Swap by swap through a nanobody designed against ribosomal protein uS17

The target is bacterial small ribosomal subunit protein uS17: MAKRHRKELIGVVLSDKMNKSAVVQVSRLVQHPIYKKVMKEQKKYVAHDEKNAARMGDKVRIRETRPISKTKRWRIVQVLSGNA

The starting nanobody, numbered sequentially rather than by an antibody scheme: EVQLVESGGGVVQPGGSLRLSCAASGFTLSSTPMYWYRQAAGIERELIASINIFGNTNYVDSVKGRFTISRDNSENTMYLQMNSLRAEDTGLYYCAKRRSRGSPVPVDDIERLYVWGQGTLVTVSS

Co-folded model of the target and the binder:
Amino acid sequence: MAKRHRKELIGVVLSDKMNKSAVVQVSRLVQHPIYKKVMKEQKKYVAHDEKNAARMGDKVRIRETRPISKTKRWRIVQVLSGNA
Amino acid sequence: EVQLVESGGGVVQPGGSLRLSCAASGFTLSSTPMYWYRQAAGIERELIASINIFGNTNYVDSVKGRFTISRDNSENTMYLQMNSLRAEDTGLYYCAKRRSRGSPVPVDDIERLYVWGQGTLVTVSS
Repeated sequence: MAKRHRKELIGVVLSDKMNKSAVVQVSRLVQHPIYKKVMKEQKKYVAHDEKNAARMGDKVRIRETRPISKTKRWRIVQVLSGNA
Repeated sequence: EVQLVESGGGVVQPGGSLRLSCAASGFTLSSTPMYWYRQAAGIERELIASINIFGNTNYVDSVKGRFTISRDNSENTMYLQMNSLRAEDTGLYYCAKRRSRGSPVPVDDIERLYVWGQGTLVTVSS
């Protein structure tokens, strides 16, 4: 079986100032099982962007990849929408 | 309909200056980041300058200090003032806007991420 089951996440680009890298914020809504309040959970990932295609505000898909460096284990694979 | 029309290209001697214009229609130019790209023969388009909605500009090293982006929001027009032109600046110059809607685009297909004008040719030769 080919290694095609890498984890993918969808997030918003927070920073495009780094060469070939972007900071992507992944958000999800979680409900506390006891209090029933909906809370927003956010995590930031540094993703490799070989062609500097991502711009701040873009909705992007990132895919888990073999480590590029200690901190870059993710790659941007698609721009899903720009910030209009 | 979103349209970008570049103008102001021409033939100029090394050390000379040109001012390129990018007239925008179908959207408000100041509401989105804008970009200048250029393309020399046989090479992929390269980003040379950008301006964000707040007016902050960025330039690649090869043009920094020689090229200046500005915009006139009343005319819905962006400009590229090019000074101290060199032979390596010869090419087709495009203004570009990020496409705001559409199907997902793979990041290796970067030209599909933008709306482009037709380009204006700049030739720097003696």

All structures and effects here come from comparing computed predictions, and none is measured.

The first mutant is Y35->F + P104->E + V105->L. In the starting binder, CDR1 residue Y35 grazes target R55, while in CDR3, P104 rests on target L80 and V105 shares a backbone hydrogen bond with target V79. With these swaps, predicted affinity falls sharply, and no reliable complex emerges. Replacing a rigid proline with a charge beside leucine may be costly, but the swaps cannot be judged separately.

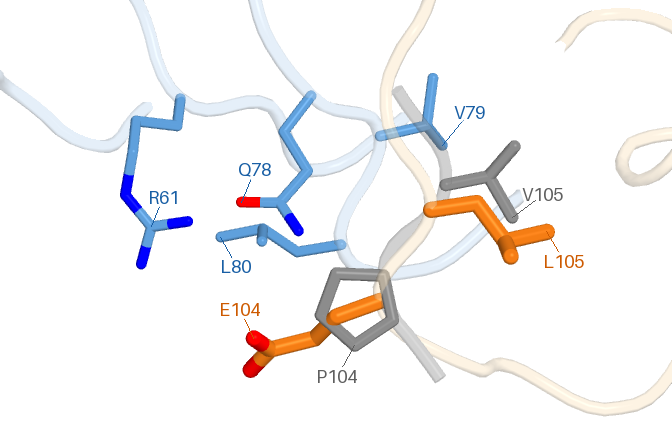
P104->E and V105->L near target Q78, V79 and L80, with old side chains gray, new ones orange and target residues blue. In every panel, a dashed line is a polar contact in that particular model; a bond that most other predictions lack is treated as absent in the text.

Next is Y35->F + S100->D + D108->G. Besides Y35's light contact, S100 lies against target A84, and D108 makes a backbone hydrogen bond to target K51. No effect on affinity is expected, and the start remains the running best. Positions 100 and 108 loosen, and binder Y114 loses its hydrogen bond to target R55. New packing may compensate: F35 settles on target R55, and binder L47, N58 and V60 meet target M18.

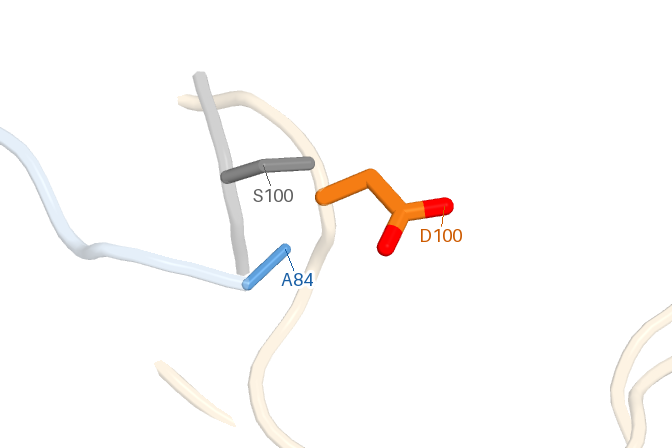
S100->D beside target A84.

R98->Y + V107->I + L113->Y changes three CDR3 residues. R98 forms a salt bridge with target D58, hydrogen bonds to the backbone of target A53 and lies along target R55 despite their like charges. V107 nestles among target A53, I76, V77 and Q78, pairing backbones with V77, and L113 covers target V79. Should these swaps be made, recognition is predicted to deteriorate badly. The binder has no dependable placement, possibly because the salt bridge is gone and larger side chains crowd the target strand.

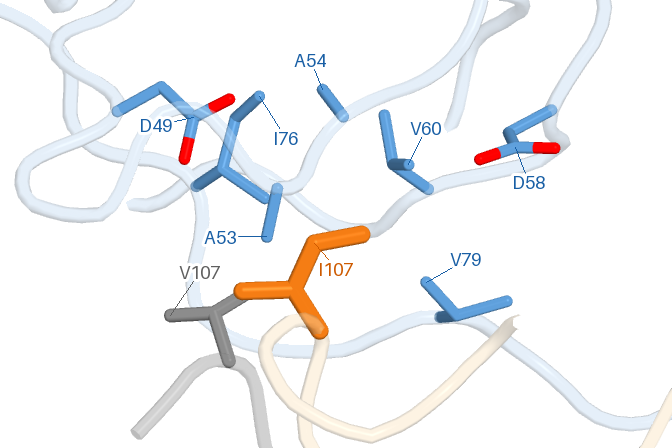
V107->I among target A53, I76 and V79.

R98->V + P104->M + P106->L replaces that arginine, the proline on target L80 and another that brushes target V77 and Q78. Following these swaps, the binder is expected to bind far less tightly. Its position becomes uncertain, perhaps because it loses both a charge pair and loop stiffness.

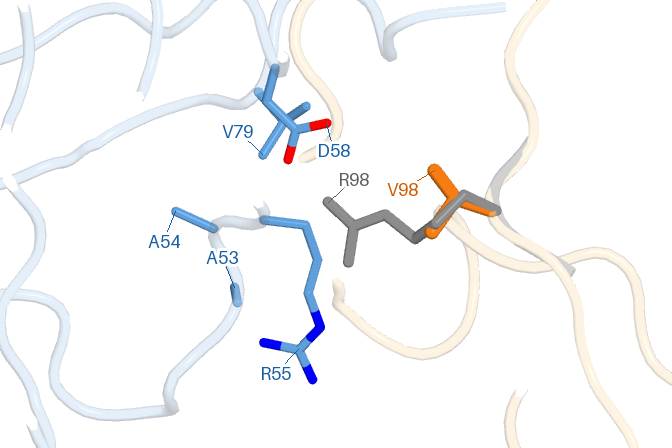
R98->V overlaid on the earlier pose, near target A53, R55 and D58.

S100->P alone replaces the serine against target A84. With this swap, predicted affinity stays about where it was, and it is not kept. Proline makes no lasting target contact and binder Y114's hydrogen bond disappears again, suggesting that neither interaction contributes much.

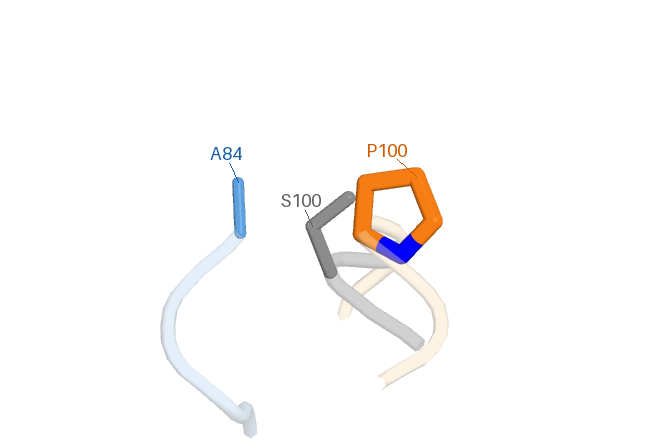
S100->P beside target A84.

V107->L alters only the valine seated between target A53 and strand residues I76 to Q78. The predicted effect on affinity is severely detrimental, and no convincing bound arrangement remains. Leucine is also hydrophobic, so shape is the likely problem: it is longer and branches farther from the backbone, which may disturb the pairing with target V77.

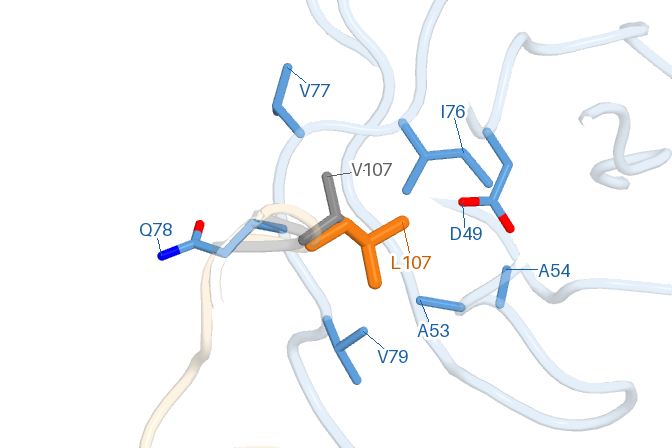
V107->L among target A53, I76, V77 and Q78.

R98->N + V105->S changes the partner of target D58 and the valine paired with target V79. Should both be made, modelled recognition deteriorates greatly, leaving no trustworthy contacts to inspect. Short, neutral asparagine cannot form the salt bridge, and serine favors an extended backbone less than valine does, so either could contribute.

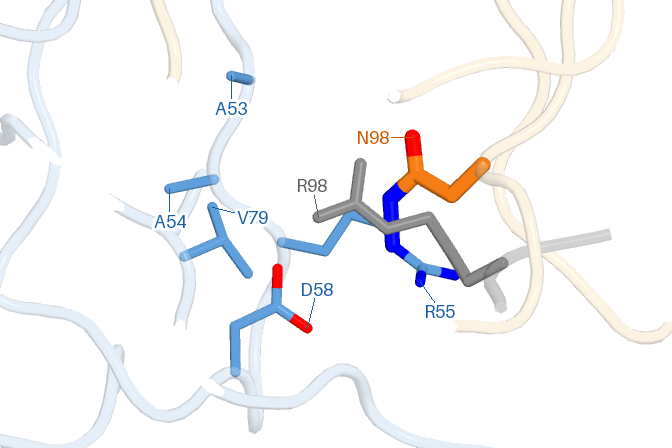
R98->N near target A53, R55 and D58.

In L29->I + S100->P, the CDR1 leucine has no persistent target contact and the serine touches target A84. Following these swaps, the binder is predicted to bind about as tightly as the running best, which is still the start. Neither new residue holds the target. Binder L113 gains contact with target A53 while Y114 loses its hydrogen bond, apparently with little net consequence.

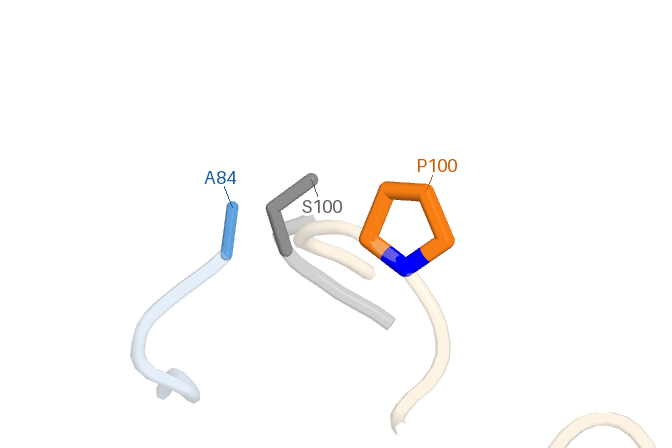
S100->P next to target A84.

V107->D + L113->F replaces the valine against the target strand and the leucine over target V79. With this pair, computed affinity falls steeply, and the complex cannot be modelled with confidence. Burying a carboxylate beside target A53 and I76 is probably expensive, though the bulkier phenylalanine may share the blame.

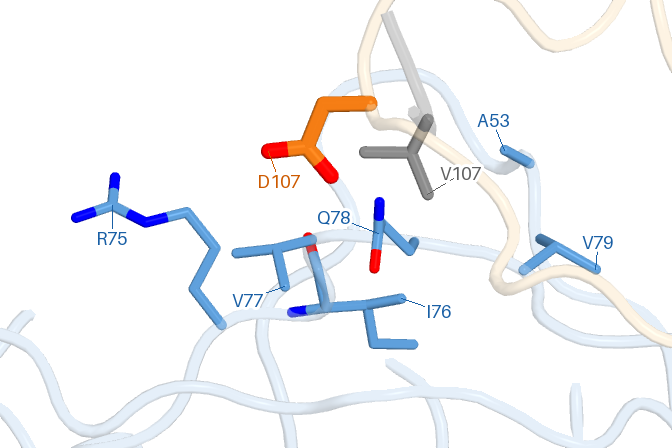
V107->D overlaid on the earlier pose, near target A53, I76 and V77.

S100->F puts an aromatic ring in place of the serine on target A84. The expected effect on affinity is beneficial, and this mutant becomes the running best. F100 lies against target S81 and G82, although binder Y114's hydrogen bond is lost. The broad ring probably covers surface near the target's C-terminus that serine, aspartate and proline cannot reach.

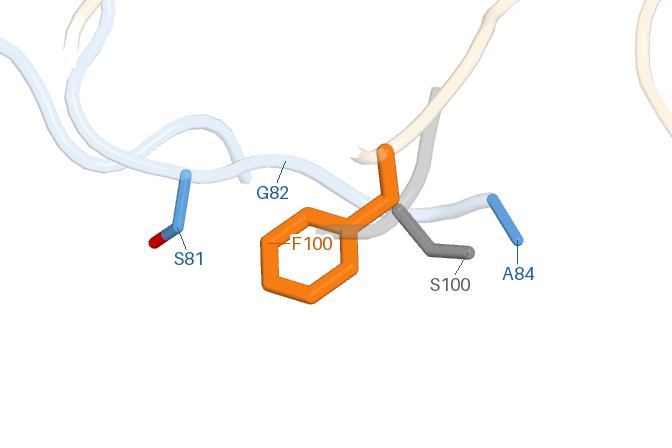
S100->F with target S81, G82 and A84.

On that background comes R98->L + V105->T + I110->P. R98 still bridges to target D58, V105 pairs with target V79, and I110 skims target K51 and A53. Should these swaps be made, recognition is expected to deteriorate markedly. No binding mode stands out. Leucine offers nonpolar bulk without arginine's charge, and the proline could also distort the loop.

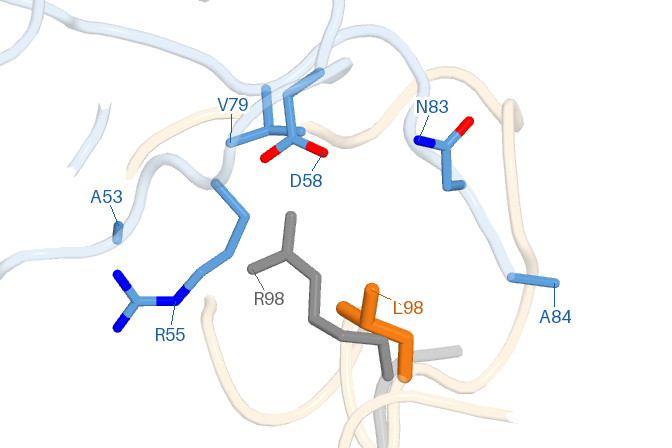
R98->L overlaid on the earlier pose, near target A53, R55 and D58.

R98->Y + P106->E + V107->T changes the salt-bridging arginine, the proline brushing target V77 and Q78, and the valine against target I76. Following these swaps, the binder is predicted to bind much less tightly, with no credible docked structure. A lost charge pair and a hydroxyl in a largely nonpolar site are both plausible causes.

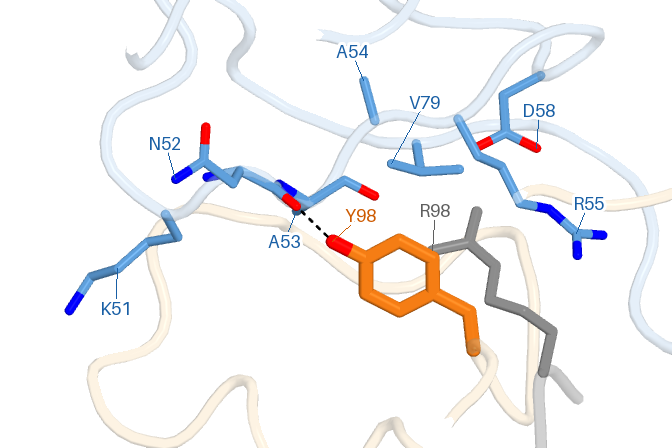
R98->Y near target A53, R55 and D58.

T32->Y + R98->N alters a CDR1 threonine that just reaches target A84, plus the partner of target D58. With these swaps, modelled affinity drops a long way, and the binder's placement is unresolved. Losing arginine fits the earlier pattern, although tyrosine's bulk cannot be excluded.

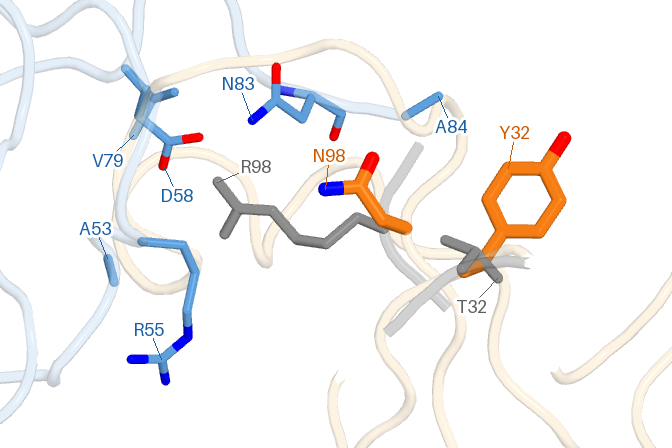
R98->N and T32->Y overlaid on the earlier pose, near target R55, D58 and A84.

In R101->I + S103->T, the CDR3 arginine has no stable target contact, and the serine lightly touches target V79 and L80. The predicted effect on affinity is beneficial, so both swaps join F100 in the running best. I101 packs against target V79, S81 and G82 and adds a backbone hydrogen bond with G82, while F100 gives up target S81. T103 stays peripheral. Extending the grip along the target's tail through I101 looks the likelier explanation, but neither swap is tested alone.

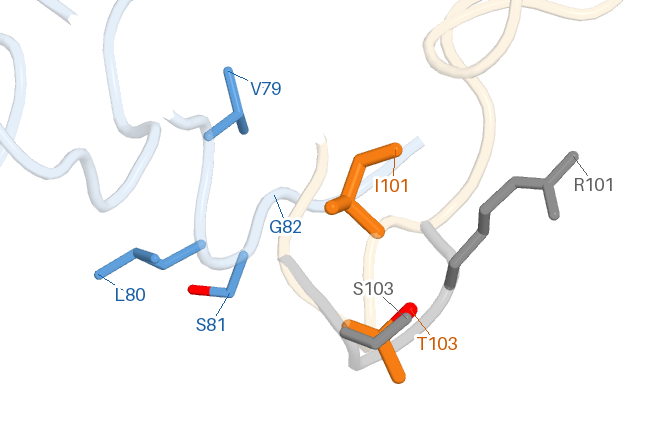
R101->I and S103->T along target V79, L80, S81 and G82.

R98->V now comes by itself. Here the arginine bridges to target D58, bonds to target A53's backbone and leans on target R55 and A84. Should this swap be made, predicted recognition deteriorates drastically, and no well-defined complex survives. This isolates position 98: valine presumably lacks the reach and charge needed, even with F100 and I101 present.

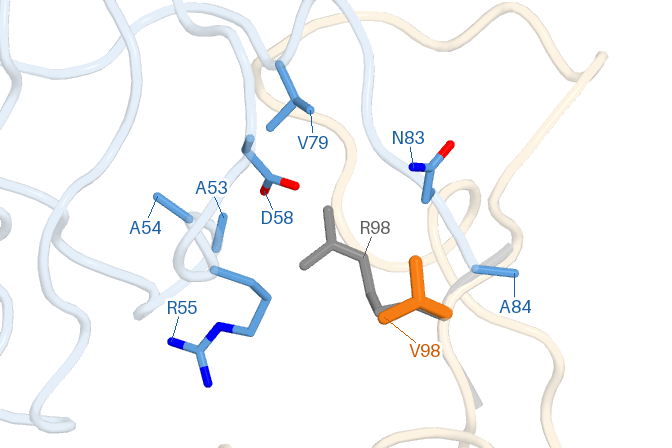
R98->V overlaid on the earlier pose, near target A53, R55, D58 and A84.

T32->V + N58->D + L113->M spans all three CDRs. T32 grazes target A84, binder N58 sits against target M18, and L113 covers target V79. Following these swaps, the binder is expected to bind more tightly, and all three are kept. V32 and binder D58 retain the old contacts, while M113 reaches target A53 as well as V79. Flexible methionine may fit this nonpolar patch better, and aspartate may suit a basic target, but the gain belongs to the combination.

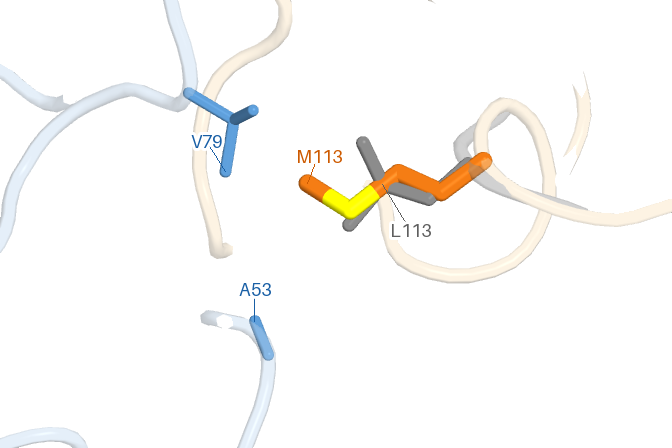
L113->M with target A53 and V79.

The best design overall carries T32->V + N58->D + S100->F + R101->I + S103->T + L113->M. Its interface is confidently modelled, and it is predicted to bind far better than the start: EVQLVESGGGVVQPGGSLRLSCAASGFTLSSVPMYWYRQAAGIERELIASINIFGNTDYVDSVKGRFTISRDNSENTMYLQMNSLRAEDTGLYYCAKRRFIGTPVPVDDIERMYVWGQGTLVTVSS

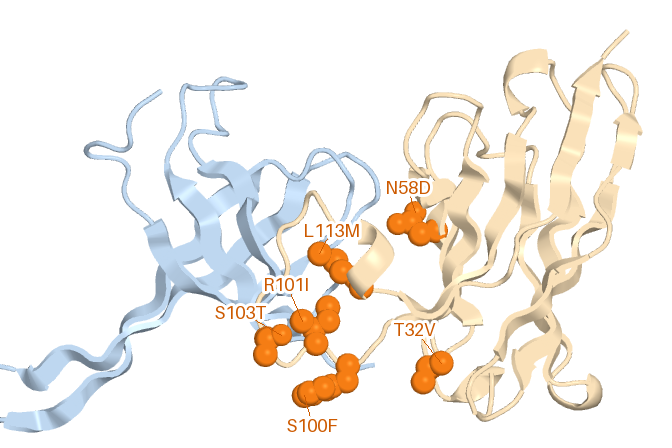
The whole final complex, with the target pale blue, the binder pale orange and side chains that differ from the start as orange spheres.

The predictions favor a CDR3 that runs along the target's last strand and tail, with binder V107, V105 and I101 making backbone hydrogen bonds to target V77, V79 and G82, respectively. The clearest preferences are compact valine at 107, where even leucine is disruptive, and arginine at 98, facing target D58. Around these they favor nonpolar coverage: phenylalanine at 100 and, on evidence from combined swaps, isoleucine at 101 and methionine at 113. Outside CDR3, binder L47, D58 and V60 cover target M18, and binder E44 forms a salt bridge with target K51, though their individual worth is untested.

Binder Y114's hydrogen bond appears dispensable. What the predictions argue against is removing R98 or making position 107 larger or polar. Binder P104, V105 and P106 are also safest left alone, although their swaps appear only alongside other changes.